# Reading a minibinder's interface with a Complex 1 LYR protein

The target is a Complex 1 LYR protein domain-containing protein from Rhabditomorpha, or possibly one domain of it: MSSAITKSAWVQLYKQLQKEAEKIPQYNYRSFYHRRIRDHFVANRAVKDVEQQKKLFQEAQKELESLKRQVVFCSLYPHNKTIVEQKLGH

The starting binder is a 93-residue minibinder: SLVFPIVPILIAGTIAEVIKKLKEGKPEEALETVYDRKRNIMNLILEELEKAEEEGDEEEEDRLDDLSLAVLDIFYSLIDIVDKAIEEKEAAQ

In silico complex, binder last:
């Protein structure tokens, strides 16, 4: 109940996100994901409330799973609109 | 921890490697080098962070967390430079 998400757990999850993002062949989408992941890293480390930390960590884990699917689509259909563009309203 | 003086040395070496590969017209290889070096440096920081957490050294945890963000910021800047070089190479084809 009182356990915060450790800093090493955050760093490990961000490493996984970054490793997935580097697989994206389109440089503009890859750059977008790197910046988004970094921005979430900055924002999440500032949160001190343990319950909010857990929610944000779960959201980042969901982002990892979504990113894995996006990598598959980007690799198979490099000229097609991606899930990222759809989520951004492009 | 020894990562604090060592990490800047490793970054300087990475920058030198990237500059060399960019001058050779190999920006795709430069990008691979950047990702590989970033991963290796982040692994070093993670190992020290896990040790600090096991010891309950919260001040060291904070310092290592700050270092990890600084490393990411530097590497994202480097990635951005190399990605622009890749784009310029592709546009010239």
């Amino acid at each position: 109940m009182s356990s915060a998400i450790t800093k090493s757990a955050w760093v490990q999850l961000y490493k996984q996100l970054q490793k997935e993002a580097e697989k994206i062949p389109q440089y503009n989408y890859r750059s977008f994901y790197h910046r988004r992941i970094r921005d979430h890293f900055v924002a999440n480390r500032a949160v001190k409330d343990v319950e909010q930390q857990k929610k944000l960590f779960q959201e980042a884990q969901k982002e990892l799973e979504s990113l894995k699917r996006q990598v598959v689509f980007c690799s198979l259909y490099p000229h097609n609109k991606t899930i990222v563009e759809q989520k951004l309203g492009h | 921890s020894l990562v604090f003086p060592i990490v800047p040395i490793l970054i300087a070496g990475t920058i030198a490697e990237v500059i060399k590969k960019l001058k050779e017209g190999k920006p795709e290889e430069a990008l691979e080098t950047v990702y590989d070096r970033k991963r290796n440096i982040m692994n070093l920081i993670l190992e020290e962070l896990e040790k600090a957490e096991e010891e309950g050294d919260e001040e060291e945890e904070d310092r290592l967390d700050d270092l990890s963000l600084a490393v990411l910021d530097i590497f994202y800047s480097l990635i951005d430079i190399v990605d622009k070089a890749i784009e310029e190479k592709e546009a010239a084809q």

The site is a helical surface rich in positive charge, including target Lys7, Lys15, Arg30, Arg35 and Arg38. Among these lie the target's acidic Glu22, its nonpolar Val11 and the rings of Tyr14, Tyr27, His34 and Phe41. The binder meets this surface with its second and third helices.

All structures and binding effects here are computed, and only experiments could confirm them. Each design is compared with the working design, meaning the best one so far.

## The face of helix 2

Binder Tyr35 rests against target Glu22, Arg30 and His34, and hydrogen-bonds to the arginine and histidine. Can you tell me whether Y35Q improves the predicted affinity?

Prediction: No, affinity drops sharply. The binder cannot be placed reliably on the target. Glutamine can still form hydrogen bonds, but probably lacks the reach and broad surface of tyrosine.

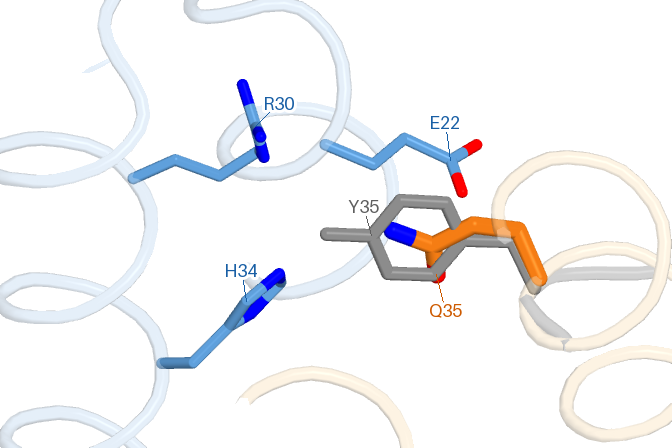
Y35Q is laid onto the earlier pose, with the old side chain gray, the new one orange, and target Glu22, Arg30 and His34 blue. Throughout, dashed lines are the polar contacts of just the one model drawn; the discussion ignores those that don't recur across predictions.

Y35L puts a nonpolar side chain among those same neighbors. Is this variant expected to out-bind the working design?

Prediction: No, it falls far short, and its position on the target is uncertain. Neither a polar nor a greasy substitute serves, which suggests that tyrosine's combination of ring and hydroxyl matters.

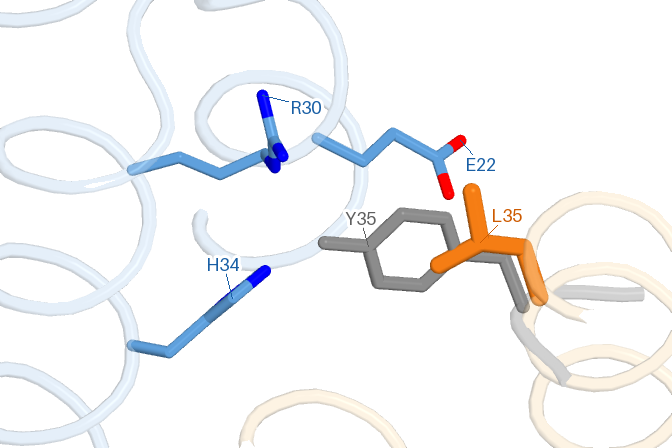
Y35L is laid onto the earlier pose beside target Glu22, Arg30 and His34.

Farther along the helix, binder Asn43 hydrogen-bonds to target Lys15. Say we introduce N43W. Gain, loss, or no real change in modelled binding?

Prediction: A large loss. No dependable bound arrangement emerges. A bulky indole may be hard to accommodate where a small amide meets a charged partner.

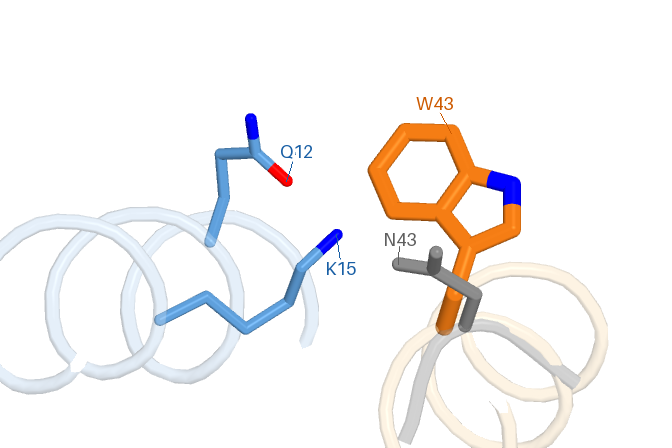
N43W is laid onto the earlier pose near target Gln12 and Lys15.

Binder Leu46 and Leu49 both lie against target Ser8 and Val11, and Leu49 also reaches target Lys7. What is the computed effect of L46F together with L49F?

Prediction: Negative, and strongly so. The complex has no trustworthy geometry. The rings may crowd the target helix, though this design cannot tell us which mutation is responsible.

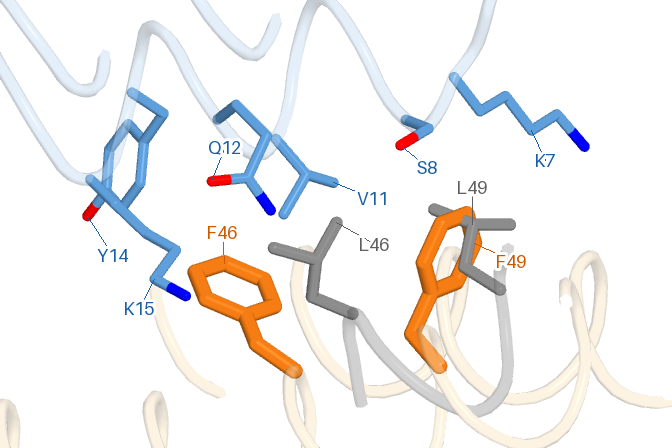
L46F and L49F appear with target Lys7, Ser8, Val11, Gln12, Tyr14 and Lys15.

## Around target Arg38, Phe41 and Lys7

On helix 3, binder Asp73 forms a salt bridge with target Arg38. Would you expect D73R to damage the interface?

Prediction: Yes, binding likely suffers badly. There is no reliable pose to inspect, but the mutation puts a positive charge opposite another, so repulsion is a reasonable inference.

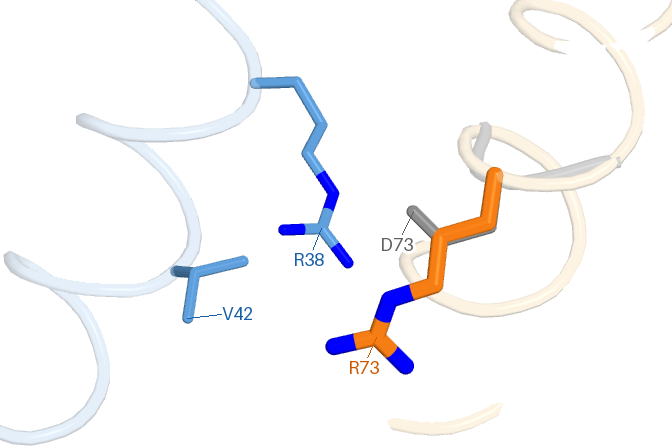
D73R is laid onto the earlier pose beside target Arg38 and Val42.

Binder Asp65, also on helix 3, touches target Lys7 and pairs with target Arg45. Does D65I improve the predicted affinity?

Prediction: No, affinity drops. Ile65 settles against target Val11 and Phe41, and the binder shifts. Binder Ser68 and Leu69 pick up target Tyr14, while helix 2 gives up contacts with target Ser8, Lys15 and Glu22. The new packing apparently does not repay the lost salt bridge and the rearrangement.

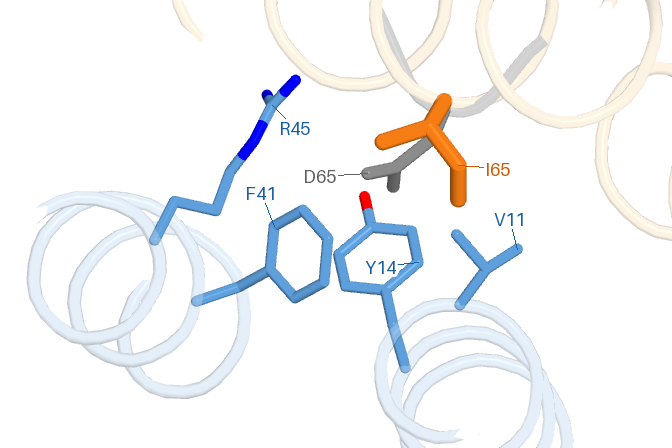
D65I is shown with the old binder laid onto the new pose, near target Val11, Tyr14, Phe41 and Arg45.

Return to binder Leu49 on helix 2, against target Lys7, Ser8 and Val11. Can L49F alone out-bind the working design in the model?

Prediction: No, it falls far short, with no convincing placement on the target. This mutation is therefore enough to cause a large loss, perhaps because the rigid ring fits poorly. What L46F does alone remains unknown.

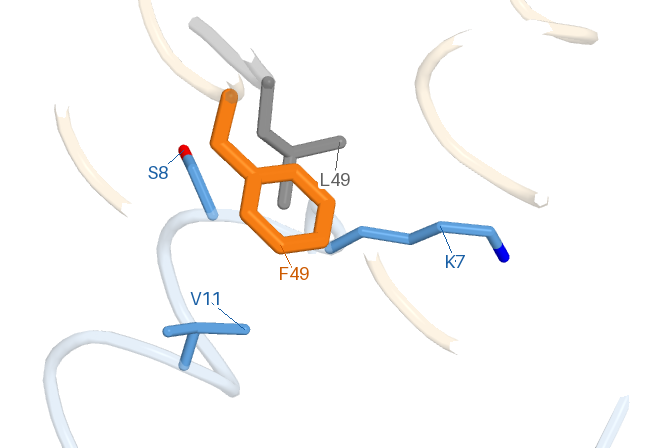
L49F appears beside target Lys7, Ser8 and Val11.

On helix 3, binder Leu72 leans on target Phe41, while binder Asp80 only grazes target Ser31 and Arg35. Say we make L72M and D80E together. Gain, loss, or no real change in predicted binding?

Prediction: Gain. Met72 lies against target Tyr14, and Glu80 makes no lasting contact in this model. Flexible methionine often suits aromatic neighbors, but we cannot divide the credit between the mutations. Both enter the working design.

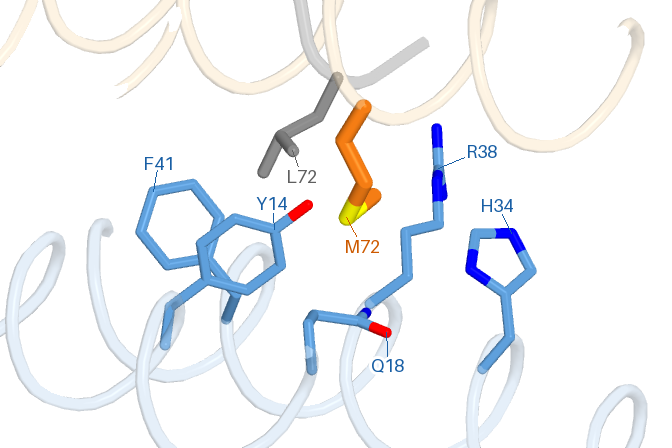
L72M appears among target Tyr14, Gln18, His34, Arg38 and Phe41.

Binder Glu50, on helix 2, just brushes target Ser8. What is the computed effect of the charge reversal E50K on binding?

Prediction: Positive. Lys50 has no consistent partner on the target, so direct contacts do not explain the improvement. E50K is carried forward, and we now read contacts from this updated working design.

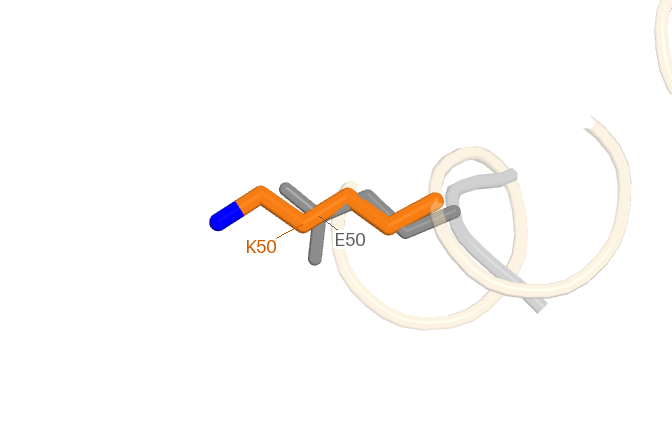
E50K is shown with the old binder laid onto the new pose and no target residue near enough to draw.

## Around target Arg30 and His34

Binder Tyr35 still rests on target Glu22 and Arg30 and hydrogen-bonds to Arg30 and His34. Would you expect Y35E to damage the interface?

Prediction: Yes, binding likely suffers. Glu35 finds no stable partner despite the nearby arginine. Binder Asp73 and Tyr76 gain some packing, but binder Ile86 and Glu90 lose contacts with target Tyr27. As with glutamine and leucine, the likely cost is the missing ring and the hydroxyl it positions.

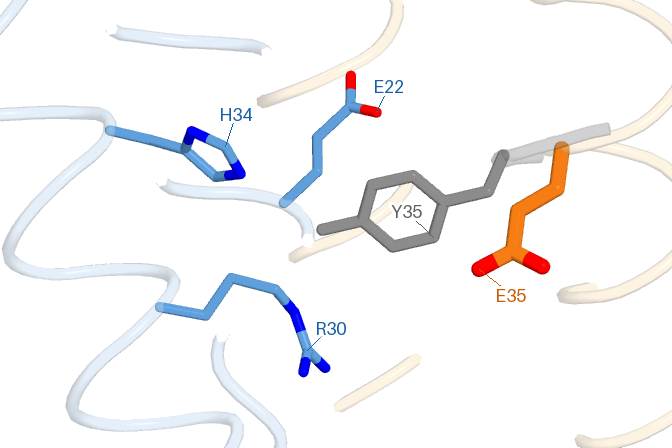
Y35E appears with target Glu22, Arg30 and His34.

Binder Leu31, on helix 2, scarcely reaches target Arg30, and binder Glu80 now forms a salt bridge with target Arg35. Can you tell me whether L31F plus E80F improves the modelled affinity?

Prediction: No, affinity drops steeply. Phe31 only skims target Arg30, as Phe80 does target Ser31. The binder moves, losing contacts with target Tyr27 and the hydrogen bond from its Tyr35 to target His34. The rings seem to add bulk without useful packing, though neither can be blamed individually.

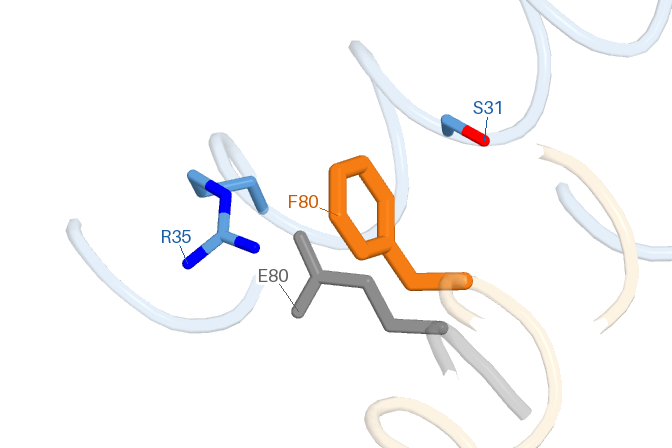
E80F appears beside target Ser31 and Arg35.

Binder Tyr76, on helix 3, sits against target Gln18 and His34 and hydrogen-bonds to target Glu22. Is the Y76R variant expected to out-bind the working design?

Prediction: No, it falls far short. The pose changes, and Arg76 ends up against target Arg38. Losing the aromatic packing and bringing like charges together probably both contribute.

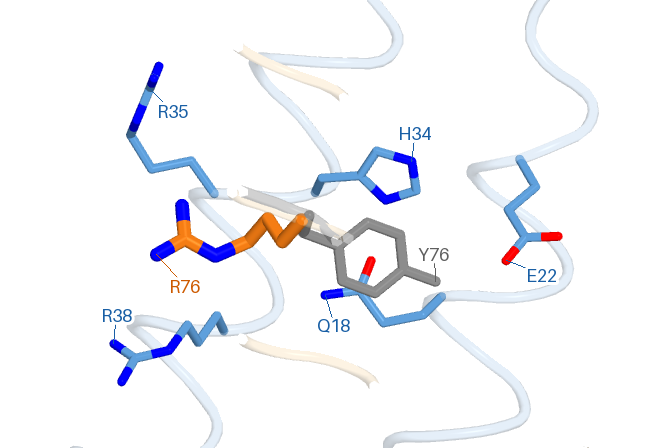
Y76R appears among target Gln18, Glu22, His34, Arg35 and Arg38.

Farther along helix 3, binder Asp83 touches target Tyr27 and forms a salt bridge with target Arg30. Suppose we make D83M. Gain, loss, or no real change in computed binding?

Prediction: No real change. Met83 contacts target Tyr27 and Ser31, so added packing may offset the missing charge pair. The working design keeps Asp83.

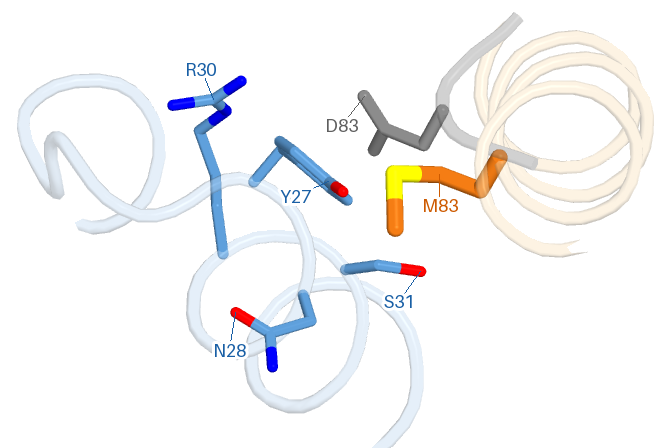
D83M appears with target Tyr27, Asn28, Arg30 and Ser31.

## From target Lys15 across to Arg35

Binder Leu46, on helix 2, no longer makes a consistent target contact in the working design. What is the predicted effect of L46D on binding?

Prediction: Positive. Asp46 forms a salt bridge with target Lys15. The likely benefit is that an idle nonpolar side chain becomes a charge partner for this basic surface. L46D joins the working design.

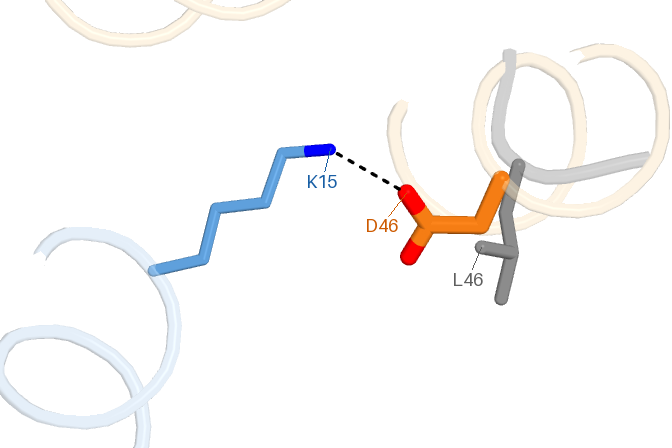
L46D appears beside target Lys15.

Binder Ser1 lies in a loop with no regular target partner, whereas binder Leu69, on helix 3, nestles among target Val11, Tyr14 and Phe41. Would you expect S1N with L69I to damage the interface?

Prediction: No, binding likely holds. Asn1 is equally unengaged, and Ile69 retains target Val11 and Phe41, though not Tyr14. A similarly sized nonpolar side chain seems adequate here. Neither mutation is kept.

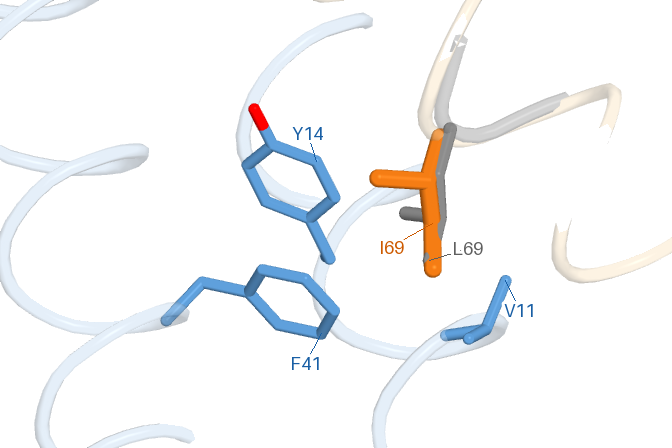
L69I appears among target Val11, Tyr14 and Phe41.

Binder Asp46 pairs with target Lys15, and binder Asp65 now rests against target Val11. Does D46E together with D65S improve the predicted affinity?

Prediction: No, affinity drops sharply. Glu46 keeps the salt bridge and touches target Gln12, while Ser65 hydrogen-bonds to target Arg45. But the binder shifts. Its Asn43 and Leu49 gain contacts, while its Asp66, Ser68 and Leu69 lose their links to target Lys7, Lys15 and Val11, respectively. Attractive local contacts may come at the expense of the wider fit, although we cannot say which mutation drives this.

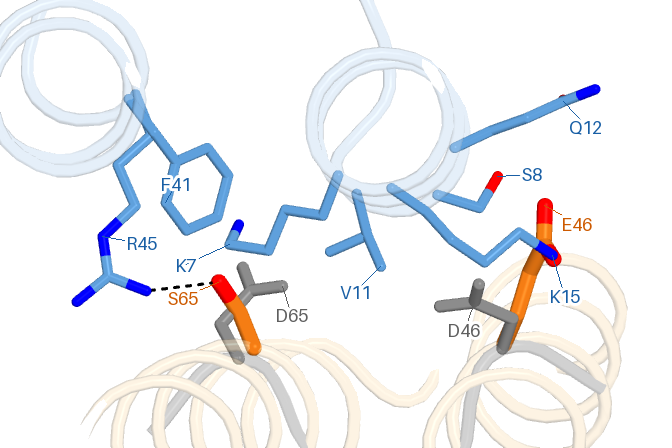
D46E and D65S are shown with the old binder laid onto the new pose, near target residues including Val11, Gln12, Lys15 and Arg45.

Binder Glu80 still pairs with target Arg35. Can the E80S variant out-bind the working design in the model?

Prediction: No, it ties. Ser80 makes no persistent contact, which suggests that this salt bridge adds little, perhaps because water competes for both charges. Glu80 stays.

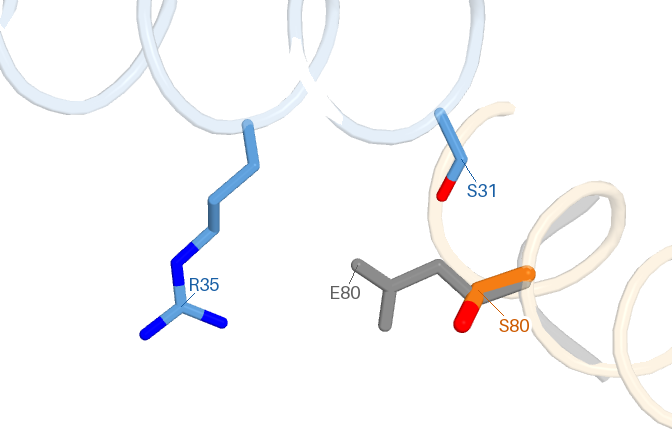
E80S appears beside target Ser31 and Arg35.

## The whole interface

The best design carries L46D, E50K, L72M and D80E. It is predicted to bind far better than the start, with a confidently modelled interface.

Its sequence is: SLVFPIVPILIAGTIAEVIKKLKEGKPEEALETVYDRKRNIMNLIDEELKKAEEEGDEEEEDRLDDLSLAVMDIFYSLIEIVDKAIEEKEAAQ

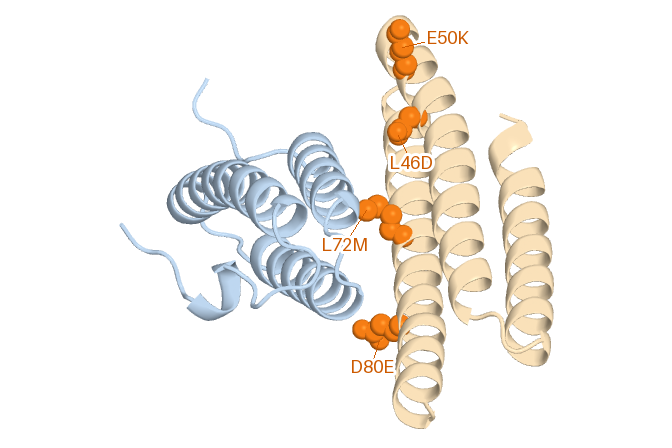
The final complex shows the target in pale blue and the binder in pale orange, with side chains that differ from the start as orange spheres.

What does this target want from a binder? The predictions favor tyrosines at binder positions 35 and 76, set against the target patch formed by Gln18, Glu22, Arg30 and His34. Every replacement tried at either position fares worse. They also favor moderately sized nonpolar side chains: leucine or isoleucine at binder position 69, against target Val11 and Phe41, and methionine at 72, against target Tyr14, although methionine is introduced only alongside D80E.

Around these, the predictions favor acids facing the target's positive charges, especially binder Asp46 opposite target Lys15 and binder Asp73 opposite target Arg38. Binder Asp62 and Asp66 also pair with target Lys7, but their importance is untested. Aspartate remains the preferred choice at binder position 65, and lysine is favored at 50 for reasons the contacts do not reveal. Not every charge pair appears essential, since binder position 80 accepts serine and 83 accepts methionine.

The predictions argue against arginine at binder positions 73 and 76, near target Arg38, and against bulky rings at 43 and 49. They also discourage trading the binder's overall seating for a new local contact, so judge each mutation by what happens across both helices.